Q: Which two sequences are we starting from?

A: The target is a SLAP domain-containing protein from Alkalibacillus, possibly just one domain of it: MQKLVYERNWENNLAEKDRNYIEEIFDNLSFDHSRKVDFTYLWQAINHRDDLLVTAIVHNLSGEDVLFNETVVEYVGVAKNQFSLPVTLNAHTSMPWTFIFPSYKSAEKVSELVAPELE
The binder is a nanobody, a single antibody domain of 126 residues: QVQLVESGGGLVQAGGSLRLSCAASGRTSSIKAMGWFRQAQGKEREFVATIELSDGDTYYTNSVKGRFTISRDDATNTVYLQMNSLKPEDTAIYYCAAESGETTYLRFPIEVYSYWGQGTQVTVSS

Modelled complex:
Amino acid sequence: MQKLVYERNWENNLAEKDRNYIEEIFDNLSFDHSRKVDFTYLWQAINHRDDLLVTAIVHNLSGEDVLFNETVVEYVGVAKNQFSLPVTLNAHTSMPWTFIFPSYKSAEKVSELVAPELE
Amino acid sequence: QVQLVESGGGLVQAGGSLRLSCAASGRTSSIKAMGWFRQAQGKEREFVATIELSDGDTYYTNSVKGRFTISRDDATNTVYLQMNSLKPEDTAIYYCAAESGETTYLRFPIEVYSYWGQGTQVTVSS
Repeated sequence: MQKLVYERNWENNLAEKDRNYIEEIFDNLSFDHSRKVDFTYLWQAINHRDDLLVTAIVHNLSGEDVLFNETVVEYVGVAKNQFSLPVTLNAHTSMPWTFIFPSYKSAEKVSELVAPELE
Repeated sequence: QVQLVESGGGLVQAGGSLRLSCAASGRTSSIKAMGWFRQAQGKEREFVATIELSDGDTYYTNSVKGRFTISRDDATNTVYLQMNSLKPEDTAIYYCAAESGETTYLRFPIEVYSYWGQGTQVTVSS
């Protein structure tokens, strides 16, 4: 049974409306259990420094704990970067996170993230 | 270009109150939200509160809910942070921040904010 958790900064700061939206999306997801790690896109924005901010729910669909440590995440066809998440994602646990891709002035909305190293 | 100037910091006893002000000038029509972050010595800068300028919606970190109130004066492009029931752990440099990029549903990530003030020190003595 997949469980939704929040990292401490998210738990302390996430607005109620955004929490409700994320939980509604999570409660209606169907998972492809042939994948170890998967993502559900939520939002994107470009900030003043031309960073592309992509927010998604990260799913650990496996029976093992997963750690993102300098792990490549690709916004498919648009950008990729390495990310280290501050917590280990326990077996069958999902968590929202914002992935930041620097130096992108105009990003298409593709709505798809992958972590090739964890497939 | 947006400039943000904070004022109102100082020394106050625990249980006291303080009101911070942040005046925005320059190309203020592009600003979508204004808010406050704080940084205690040896810690990373953390979210405190934000107000959306389009509808006045407010957001707070959990530890200040019920004690701090963010508000705005649209005529002067000024936001205020009323801080009541202050605790020693509220001691920090308080920074005004403004967001002018594409709208996002998240207001707490530091990376969302494009413009920053110089900071004003708030010290709460026990």

Q: Where does the nanobody sit, and how solid is that knowledge?

A: Both chains are numbered straight through, with no antibody numbering scheme. The site combines target helix residues (Asn9 to Asn13, Lys17, Asp18, Tyr21, Ile22), strand residues (Trp43, Asn47, Leu53, Thr55, Thr98, Ile100) and the loop residues Leu14, Ala15, His48 and Arg49. The binder reaches it mainly with its long third loop, CDR3, helped by Tyr59 in CDR2 and by framework residues Phe47, Thr61 and Asn62. All of this is modelled: structures and verdicts on binding alike are computed, and no experiment stands behind them. A variant becomes the working design only if it is predicted to bind better than the current one.

Q: What does Y105L/S114Y, two mutations in CDR3, do to affinity for the target?

A: It is predicted to reduce it greatly. In the working design, binder Tyr105 packs against target Trp43 and binder Ser114 against target His48. Leu105 keeps Trp43 and adds Tyr21, while Tyr114 stays on His48, so the contacts don't explain the drop. One possibility is that Leu105 misses the aromatic ring, but the pair can't say which mutation does the harm.

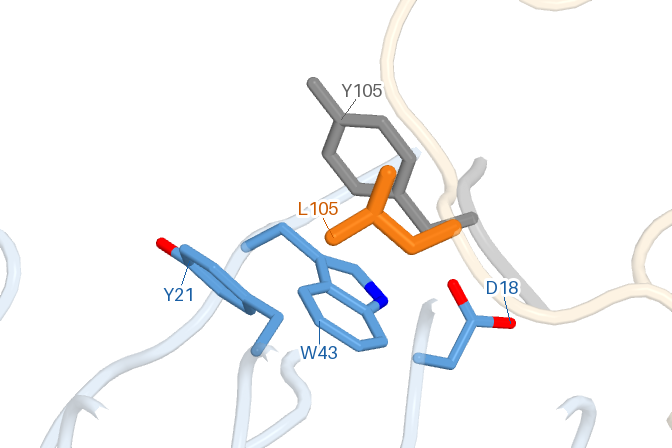
Y105L in close-up, with the old side chain gray, the new one orange, and target residues Asp18, Tyr21 and Trp43 blue. The close-ups each come from a single predicted structure, whose polar contacts are dashed; only those that persist from model to model count as bonds in the text.

Q: Is complex formation favoured or disfavoured by T103V/F108Y, again both in CDR3?

A: Strongly disfavoured, according to the predictions. Thr103 makes only slight contact with target Gln44 and Ala45, whereas Phe108 nestles among Asn9, Trp10, Asn13 and Leu14. The variant has no reliably predicted placement on the target, so there are no new contacts to compare. Tyrosine's added hydroxyl may sit poorly in Phe108's partly greasy surroundings, though T103V could contribute too.

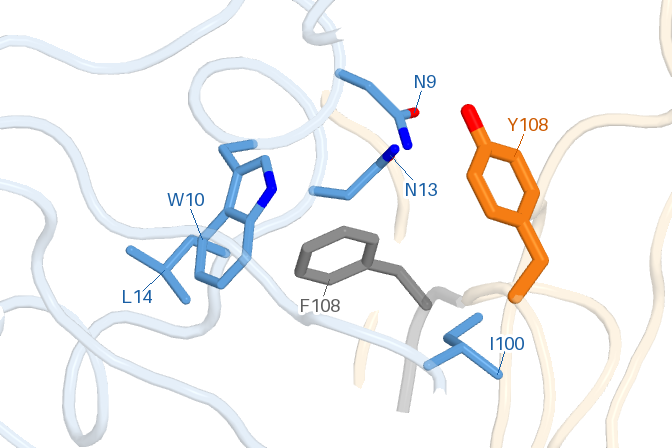
F108Y laid onto the earlier design's pose, beside target residues Asn9, Trp10, Asn13, Leu14 and Ile100.

Q: How does S114I, near the end of CDR3, compare with the working design in affinity?

A: It is predicted to fall far short. Ser114 packs against target His48, and so does Ile114, so the contact survives while the predicted binding does not. The likeliest reading is that this spot suits a small side chain and isoleucine is too bulky, but the listed contacts don't show that directly.

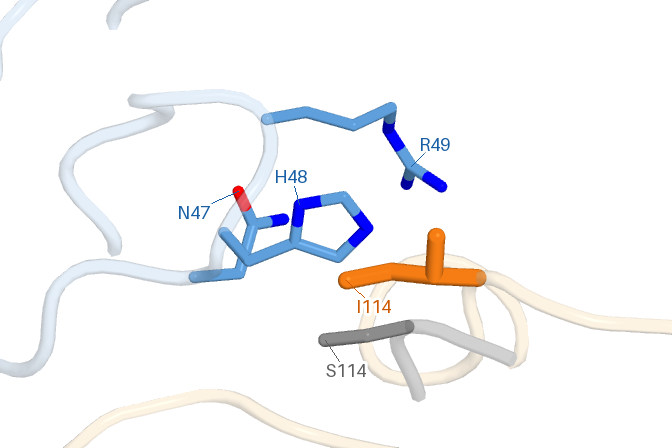
S114I in close-up, with target residues Asn47, His48 and Arg49.

Q: Does Y105F, which only removes a hydroxyl from the CDR3 tyrosine, improve complementarity at the interface?

A: Not noticeably: predicted binding is about the same, so the working design stays as it is. Tyr105 packs on target Trp43 alone, while Phe105 touches Trp43, Ala45, Leu53 and Thr98. The ring is evidently what matters more than the hydroxyl, and the extra contacts bring no predicted gain by themselves.

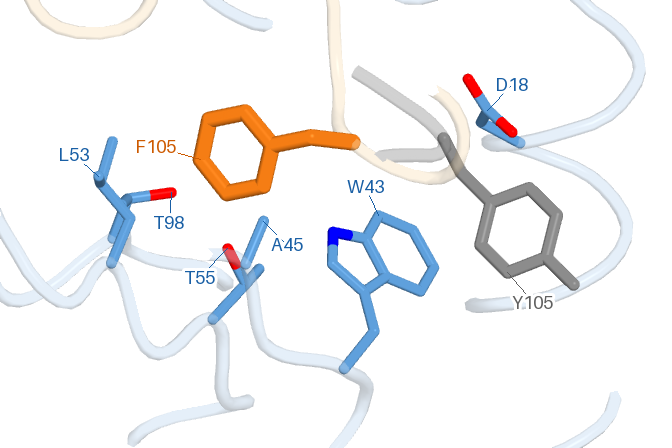
Y105F in close-up, with target residues Asp18, Trp43, Ala45, Leu53, Thr55 and Thr98.

Q: What does Y105F/P109M do to affinity, with the second mutation a little further along CDR3?

A: It is predicted to raise it, and this variant becomes the working design. Phe105 now packs on target Asp18 and Trp43. Pro109 had no steady contact, but Met109 packs on Thr98, and the backbone of binder Leu106 gains a hydrogen bond to Asp18. Since Y105F alone is neutral, the gain probably depends on methionine's long, nonpolar side chain, though P109M is not tested alone.

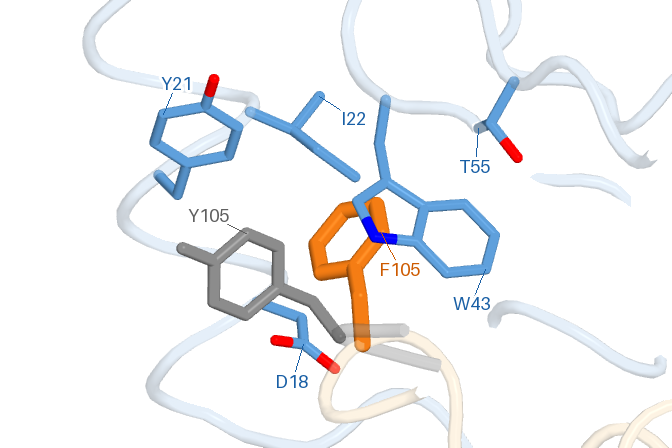
Y105F in the double variant, with target residues Asp18, Tyr21, Ile22, Trp43 and Thr55.

Q: Is complex formation favoured or disfavoured by T104D, which puts a negative charge into CDR3?

A: Neither; it is predicted to be about as favourable as before, and the mutation is not kept. The backbone of residue 104 holds a hydrogen bond to target Lys17 before and after. Asp104 adds a salt bridge to the same lysine, as opposite charges should. The likely reason this brings no gain is that both groups must give up water to pair.

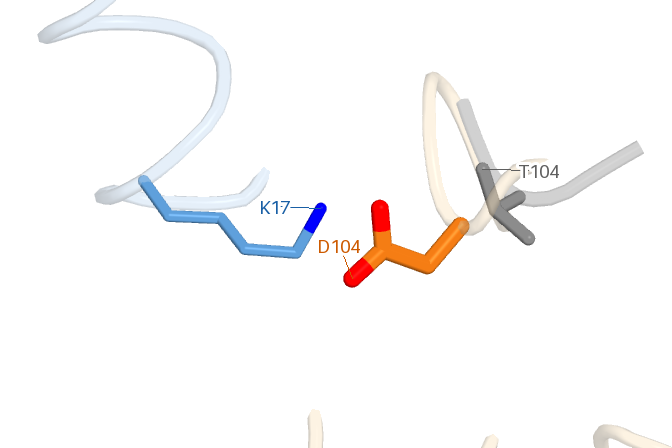
T104D in close-up, with target residue Lys17.

Q: How does F108N, in the middle of CDR3, compare with the working design in affinity?

A: It is predicted to fall far short. Phe108 packs on target Trp10, Asn13 and Leu14; Asn108 keeps only Asn13. The whole pose shifts: binder Leu106 loses Trp10, Thr55 and its backbone hydrogen bond to Asp18. In exchange, binder Glu52 and Asp57 form salt bridges with Lys17, and Tyr59 a hydrogen bond. Those polar gains don't compensate, presumably because small, polar asparagine can't replace a large nonpolar ring.

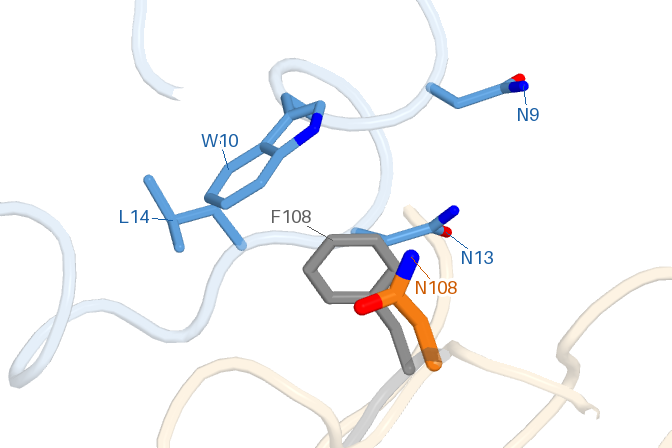
F108N in close-up, with target residues Asn9, Trp10, Asn13 and Leu14.

Q: Does S100Q, early in CDR3, improve complementarity at the interface?

A: No, predicted binding is about unchanged, and the serine stays. Neither Ser100 nor Gln100 makes a steady contact with the target. A longer polar side chain that finds no partner has little to add.

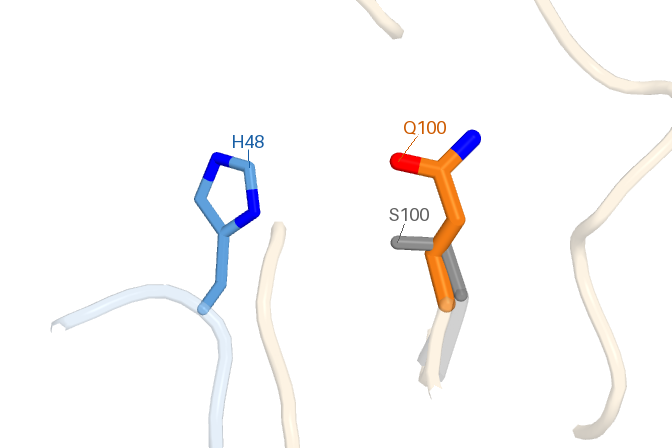
S100Q in close-up, with target residue His48.

Q: And S100T, at the same position: what does it do to affinity?

A: It is predicted to leave it about where it was, so the working design doesn't change. Thr100 makes no steady target contact either. Position 100 seems to lie outside the part of CDR3 that does the binding.

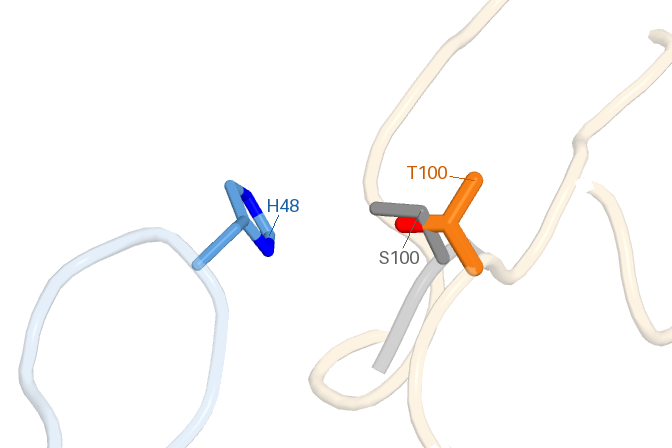
S100T in close-up, with target residue His48.

Q: Is complex formation favoured or disfavoured by V112L, towards the end of CDR3?

A: Favoured, by prediction, and Leu112 joins the working design. Val112 only grazes target Leu53, while Leu112 packs on both Trp43 and Leu53. Binder Thr104 also gains a hydrogen bond to Lys17. The mutation is tested alone, so the gain is its own; a slightly larger nonpolar side chain probably fills this greasy spot better.

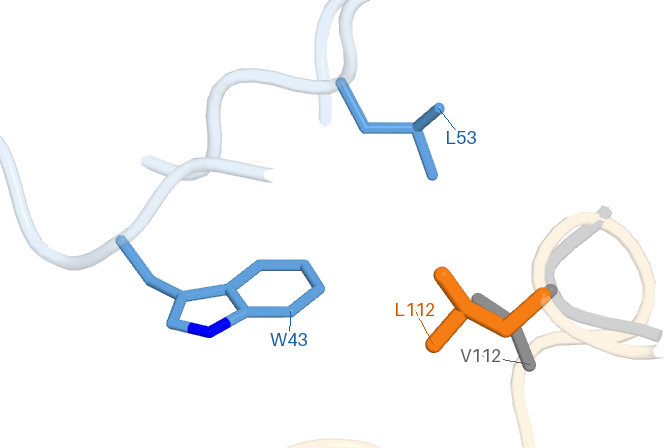
V112L in close-up, with target residues Trp43 and Leu53.

Q: How does Y59L, in CDR2, compare with the working design in affinity?

A: It is predicted to match it closely, and the tyrosine stays. Tyr59 packs on target Ala15 and Lys17; Leu59 keeps only Ala15, and binder Leu112 loses its contact with Leu53. That these losses cost nothing noticeable suggests the ring at position 59 is not essential.

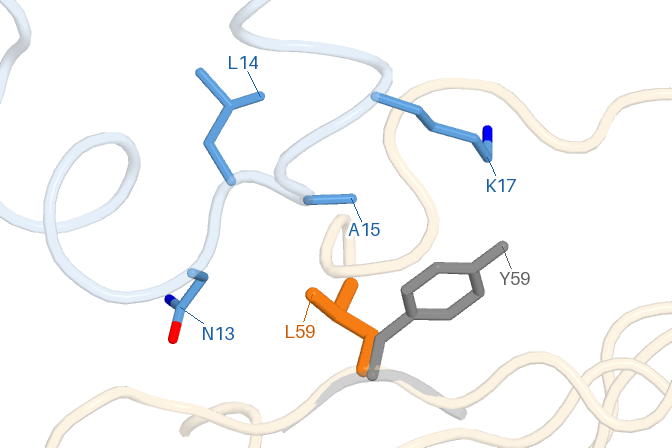
Y59L in close-up, with target residues Asn13, Leu14, Ala15 and Lys17.

Q: Does F105P/Y113W, a pair in CDR3, improve complementarity at the interface?

A: No, predicted binding worsens greatly. In the current working design Phe105 packs on target Asp18, Tyr21, Ile22 and Trp43; Pro105 keeps only Asp18 and Trp43. Tyr113 grazes His48, and Trp113 has no steady contact. Nearby, Thr103 lets go of Trp43 and Thr104 loses its hydrogen bonds to Lys17, while Tyr59 gains one to Lys17 and Phe108 reaches Asn9. Losing the aromatic ring at 105 is a plausible cause, but Y113W may share the blame.

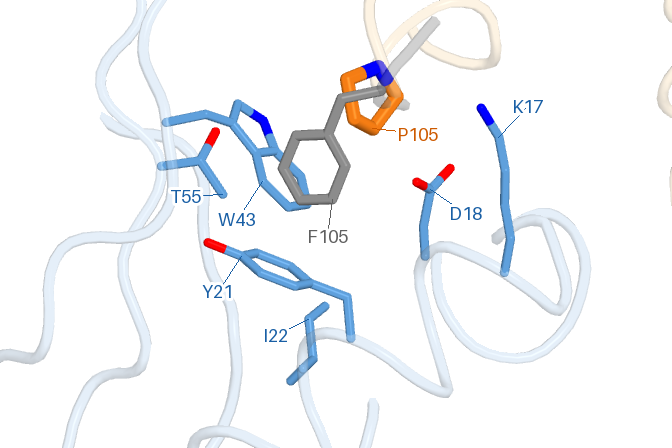
F105P in close-up, with target residues Lys17, Asp18, Tyr21, Ile22, Trp43 and Thr55.

Q: What does T104Y/F108N, also in CDR3, do to affinity?

A: It is predicted to reduce it greatly. The working design has Thr104 hydrogen-bonded to target Lys17 and Phe108 packed on Trp10, Asn13 and Leu14. The variant can't be placed on the target with any confidence, so its own contacts are unknown. F108N by itself was already predicted to be very harmful, which could account for the result; the effect of T104Y stays open.

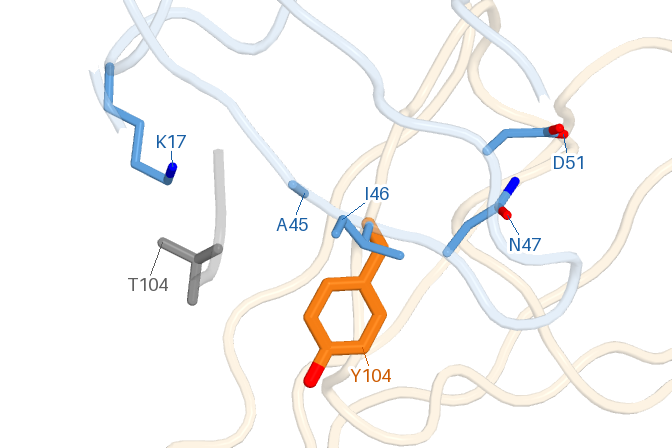
T104Y laid onto the earlier design's pose, beside target residues Lys17, Ala45, Ile46, Asn47 and Asp51.

Q: Is complex formation favoured or disfavoured by Y59F/F108Y, one mutation in CDR2 and one in CDR3?

A: Disfavoured, the predictions say. Phe59 keeps the contacts of Tyr59 with target Ala15 and Lys17. Tyr108 holds Asn13 and Leu14 but loses Trp10, and binder Leu112 loses Leu53. New hydrogen bonds, from the Thr61 side chain to the backbone of Asn12 and between Thr103 and Trp43, don't make up for it. Suspicion falls on the hydroxyl added at 108, near a largely nonpolar tryptophan, though the pair doesn't prove it.

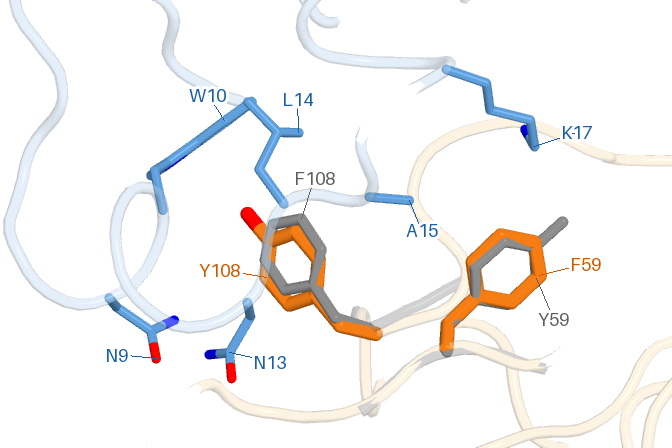
Y59F and F108Y in close-up, with target residues Asn9, Trp10, Asn13, Leu14, Ala15 and Lys17.

Q: How does M34V, in CDR1, compare with the working design in affinity?

A: It is predicted to match it closely, so the methionine stays. Neither Met34 nor Val34 has a steady contact with the target. The Thr61 side chain gains a hydrogen bond to the backbone of target Asn12, without visible benefit. Swapping one nonpolar residue for another away from the interface would be expected to matter little.

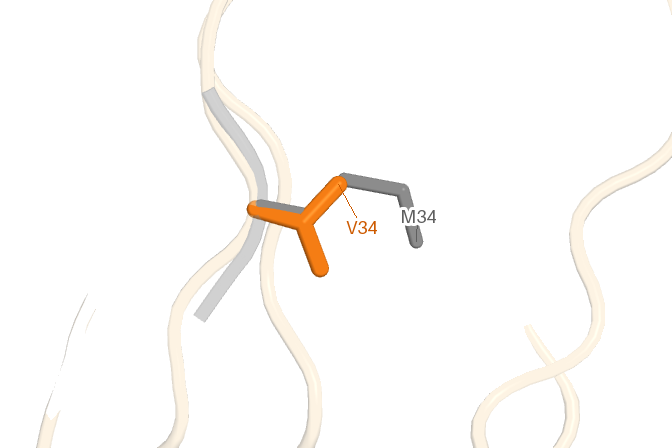
M34V in close-up, with no target residue near enough to be drawn.

Q: Does L106D, which places a charge in the middle of CDR3, improve complementarity at the interface?

A: No, binding is predicted to worsen. Leu106 packs on target Trp10 and Thr55, and its backbone hydrogen-bonds to Asp18. Asp106 gives all that up for one hydrogen bond to Trp43. Around it, Thr103 and Leu112 lose Trp43 and Thr104 loses one of its hydrogen bonds to Lys17, while Phe108 gains Asn9 and the Glu111 backbone bonds to Arg49. A charged group is probably a poor substitute for a nonpolar one here.

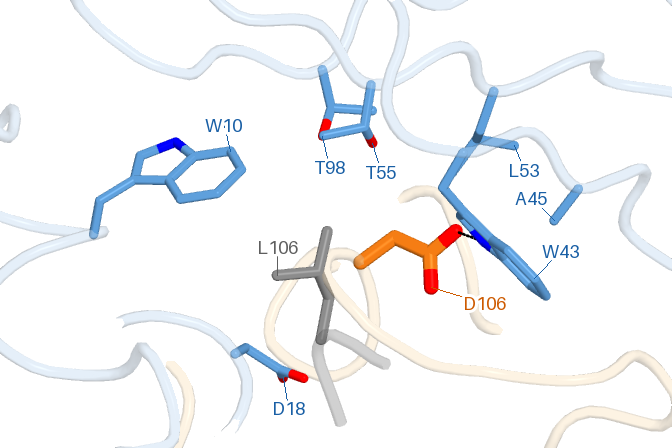
L106D in close-up, with target residues Trp10, Asp18, Trp43, Ala45, Leu53, Thr55 and Thr98.

Q: What does Y113R/S114N, at the end of CDR3, do to affinity?

A: It is predicted to reduce it greatly. Residue 113 only grazes target His48, as tyrosine or as arginine. Ser114 packs on His48, but Asn114 merely brushes it. Thr104 loses its hydrogen bonds to Lys17 and Thr103 its contact with Trp43, though Thr104 and Leu106 now touch Trp43 and Tyr59 bonds to Lys17. Asparagine is larger than serine, which may again be the trouble at 114, but Y113R can't be cleared.

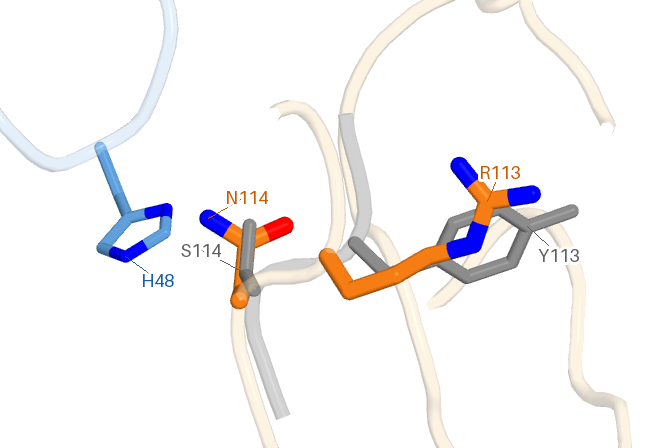
Y113R and S114N in close-up, with target residue His48.

Q: Is complex formation favoured or disfavoured by Y59N/F108T, split between CDR2 and CDR3?

A: Strongly disfavoured, in the predictions. Tyr59 packs on target Ala15 and Lys17, and Phe108 on Trp10, Asn13 and Leu14. With both replaced, the model finds no dependable placement on the target. Threonine is much smaller than phenylalanine and has no ring, so losing Phe108 is the likelier cause, but Y59N is not tested separately.

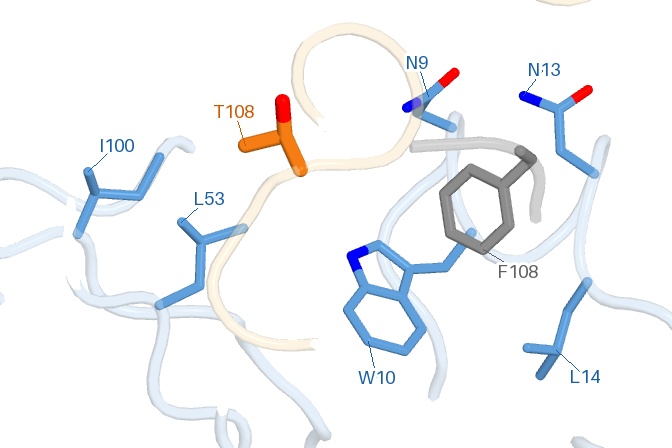
F108T laid onto the earlier design's pose, beside target residues Asn9, Trp10, Asn13, Leu14, Leu53 and Ile100.

Q: Which design is the best overall, then?

A: The one carrying Y105F, P109M and V112L, which is predicted to bind far better than the starting nanobody: QVQLVESGGGLVQAGGSLRLSCAASGRTSSIKAMGWFRQAQGKEREFVATIELSDGDTYYTNSVKGRFTISRDDATNTVYLQMNSLKPEDTAIYYCAAESGETTFLRFMIELYSYWGQGTQVTVSS

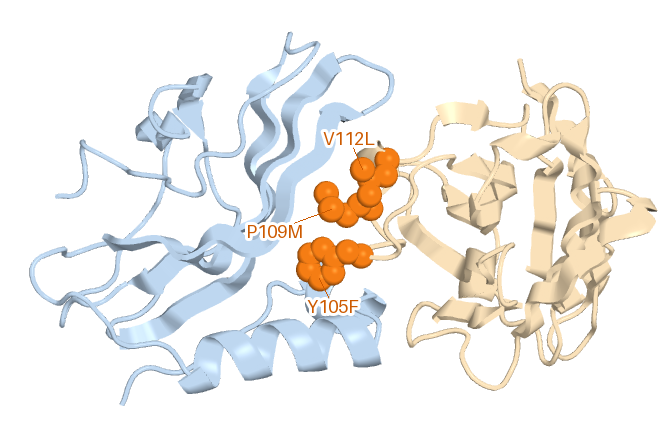
The whole final complex, with the target pale blue, the binder pale orange, and the side chains that differ from the start shown as orange spheres.

Q: What does this target want from a binder?

A: The predictions favor a largely nonpolar CDR3 laid across target Trp10, Trp43, Leu53 and Thr98. Position 108 carries much of the interface and wants phenylalanine: asparagine alone is very harmful, and every variant with tyrosine or threonine there also fares worse, though always alongside a second mutation. Position 105 accepts tyrosine or phenylalanine; leucine and proline appear only in losing pairs, so the need for a ring is likely rather than shown. Leucine suits 106, where aspartate is unfavorable, and 112, where it improves on valine. Methionine at 109 looks helpful alongside Phe105.

Position 114 is best left as a small serine. Isoleucine fails there alone, and tyrosine and asparagine fail in pairs, even though His48 often stays in contact.

Polar contacts look supportive. Thr104 already reaches Lys17, and a salt bridge there adds nothing noticeable. Position 59 tolerates leucine, while positions 34 and 100 offer little leverage with the changes tried. Framework residues Phe47, Thr61 and Asn62 touch the Glu11 to Asn13 stretch of the target, but they are never varied, so their importance is untested. What to avoid, above all, is putting polar or charged groups where CDR3 meets the tryptophans, or counting contacts as proof of better binding: several variants keep or gain them and are still predicted to do no better, or much worse.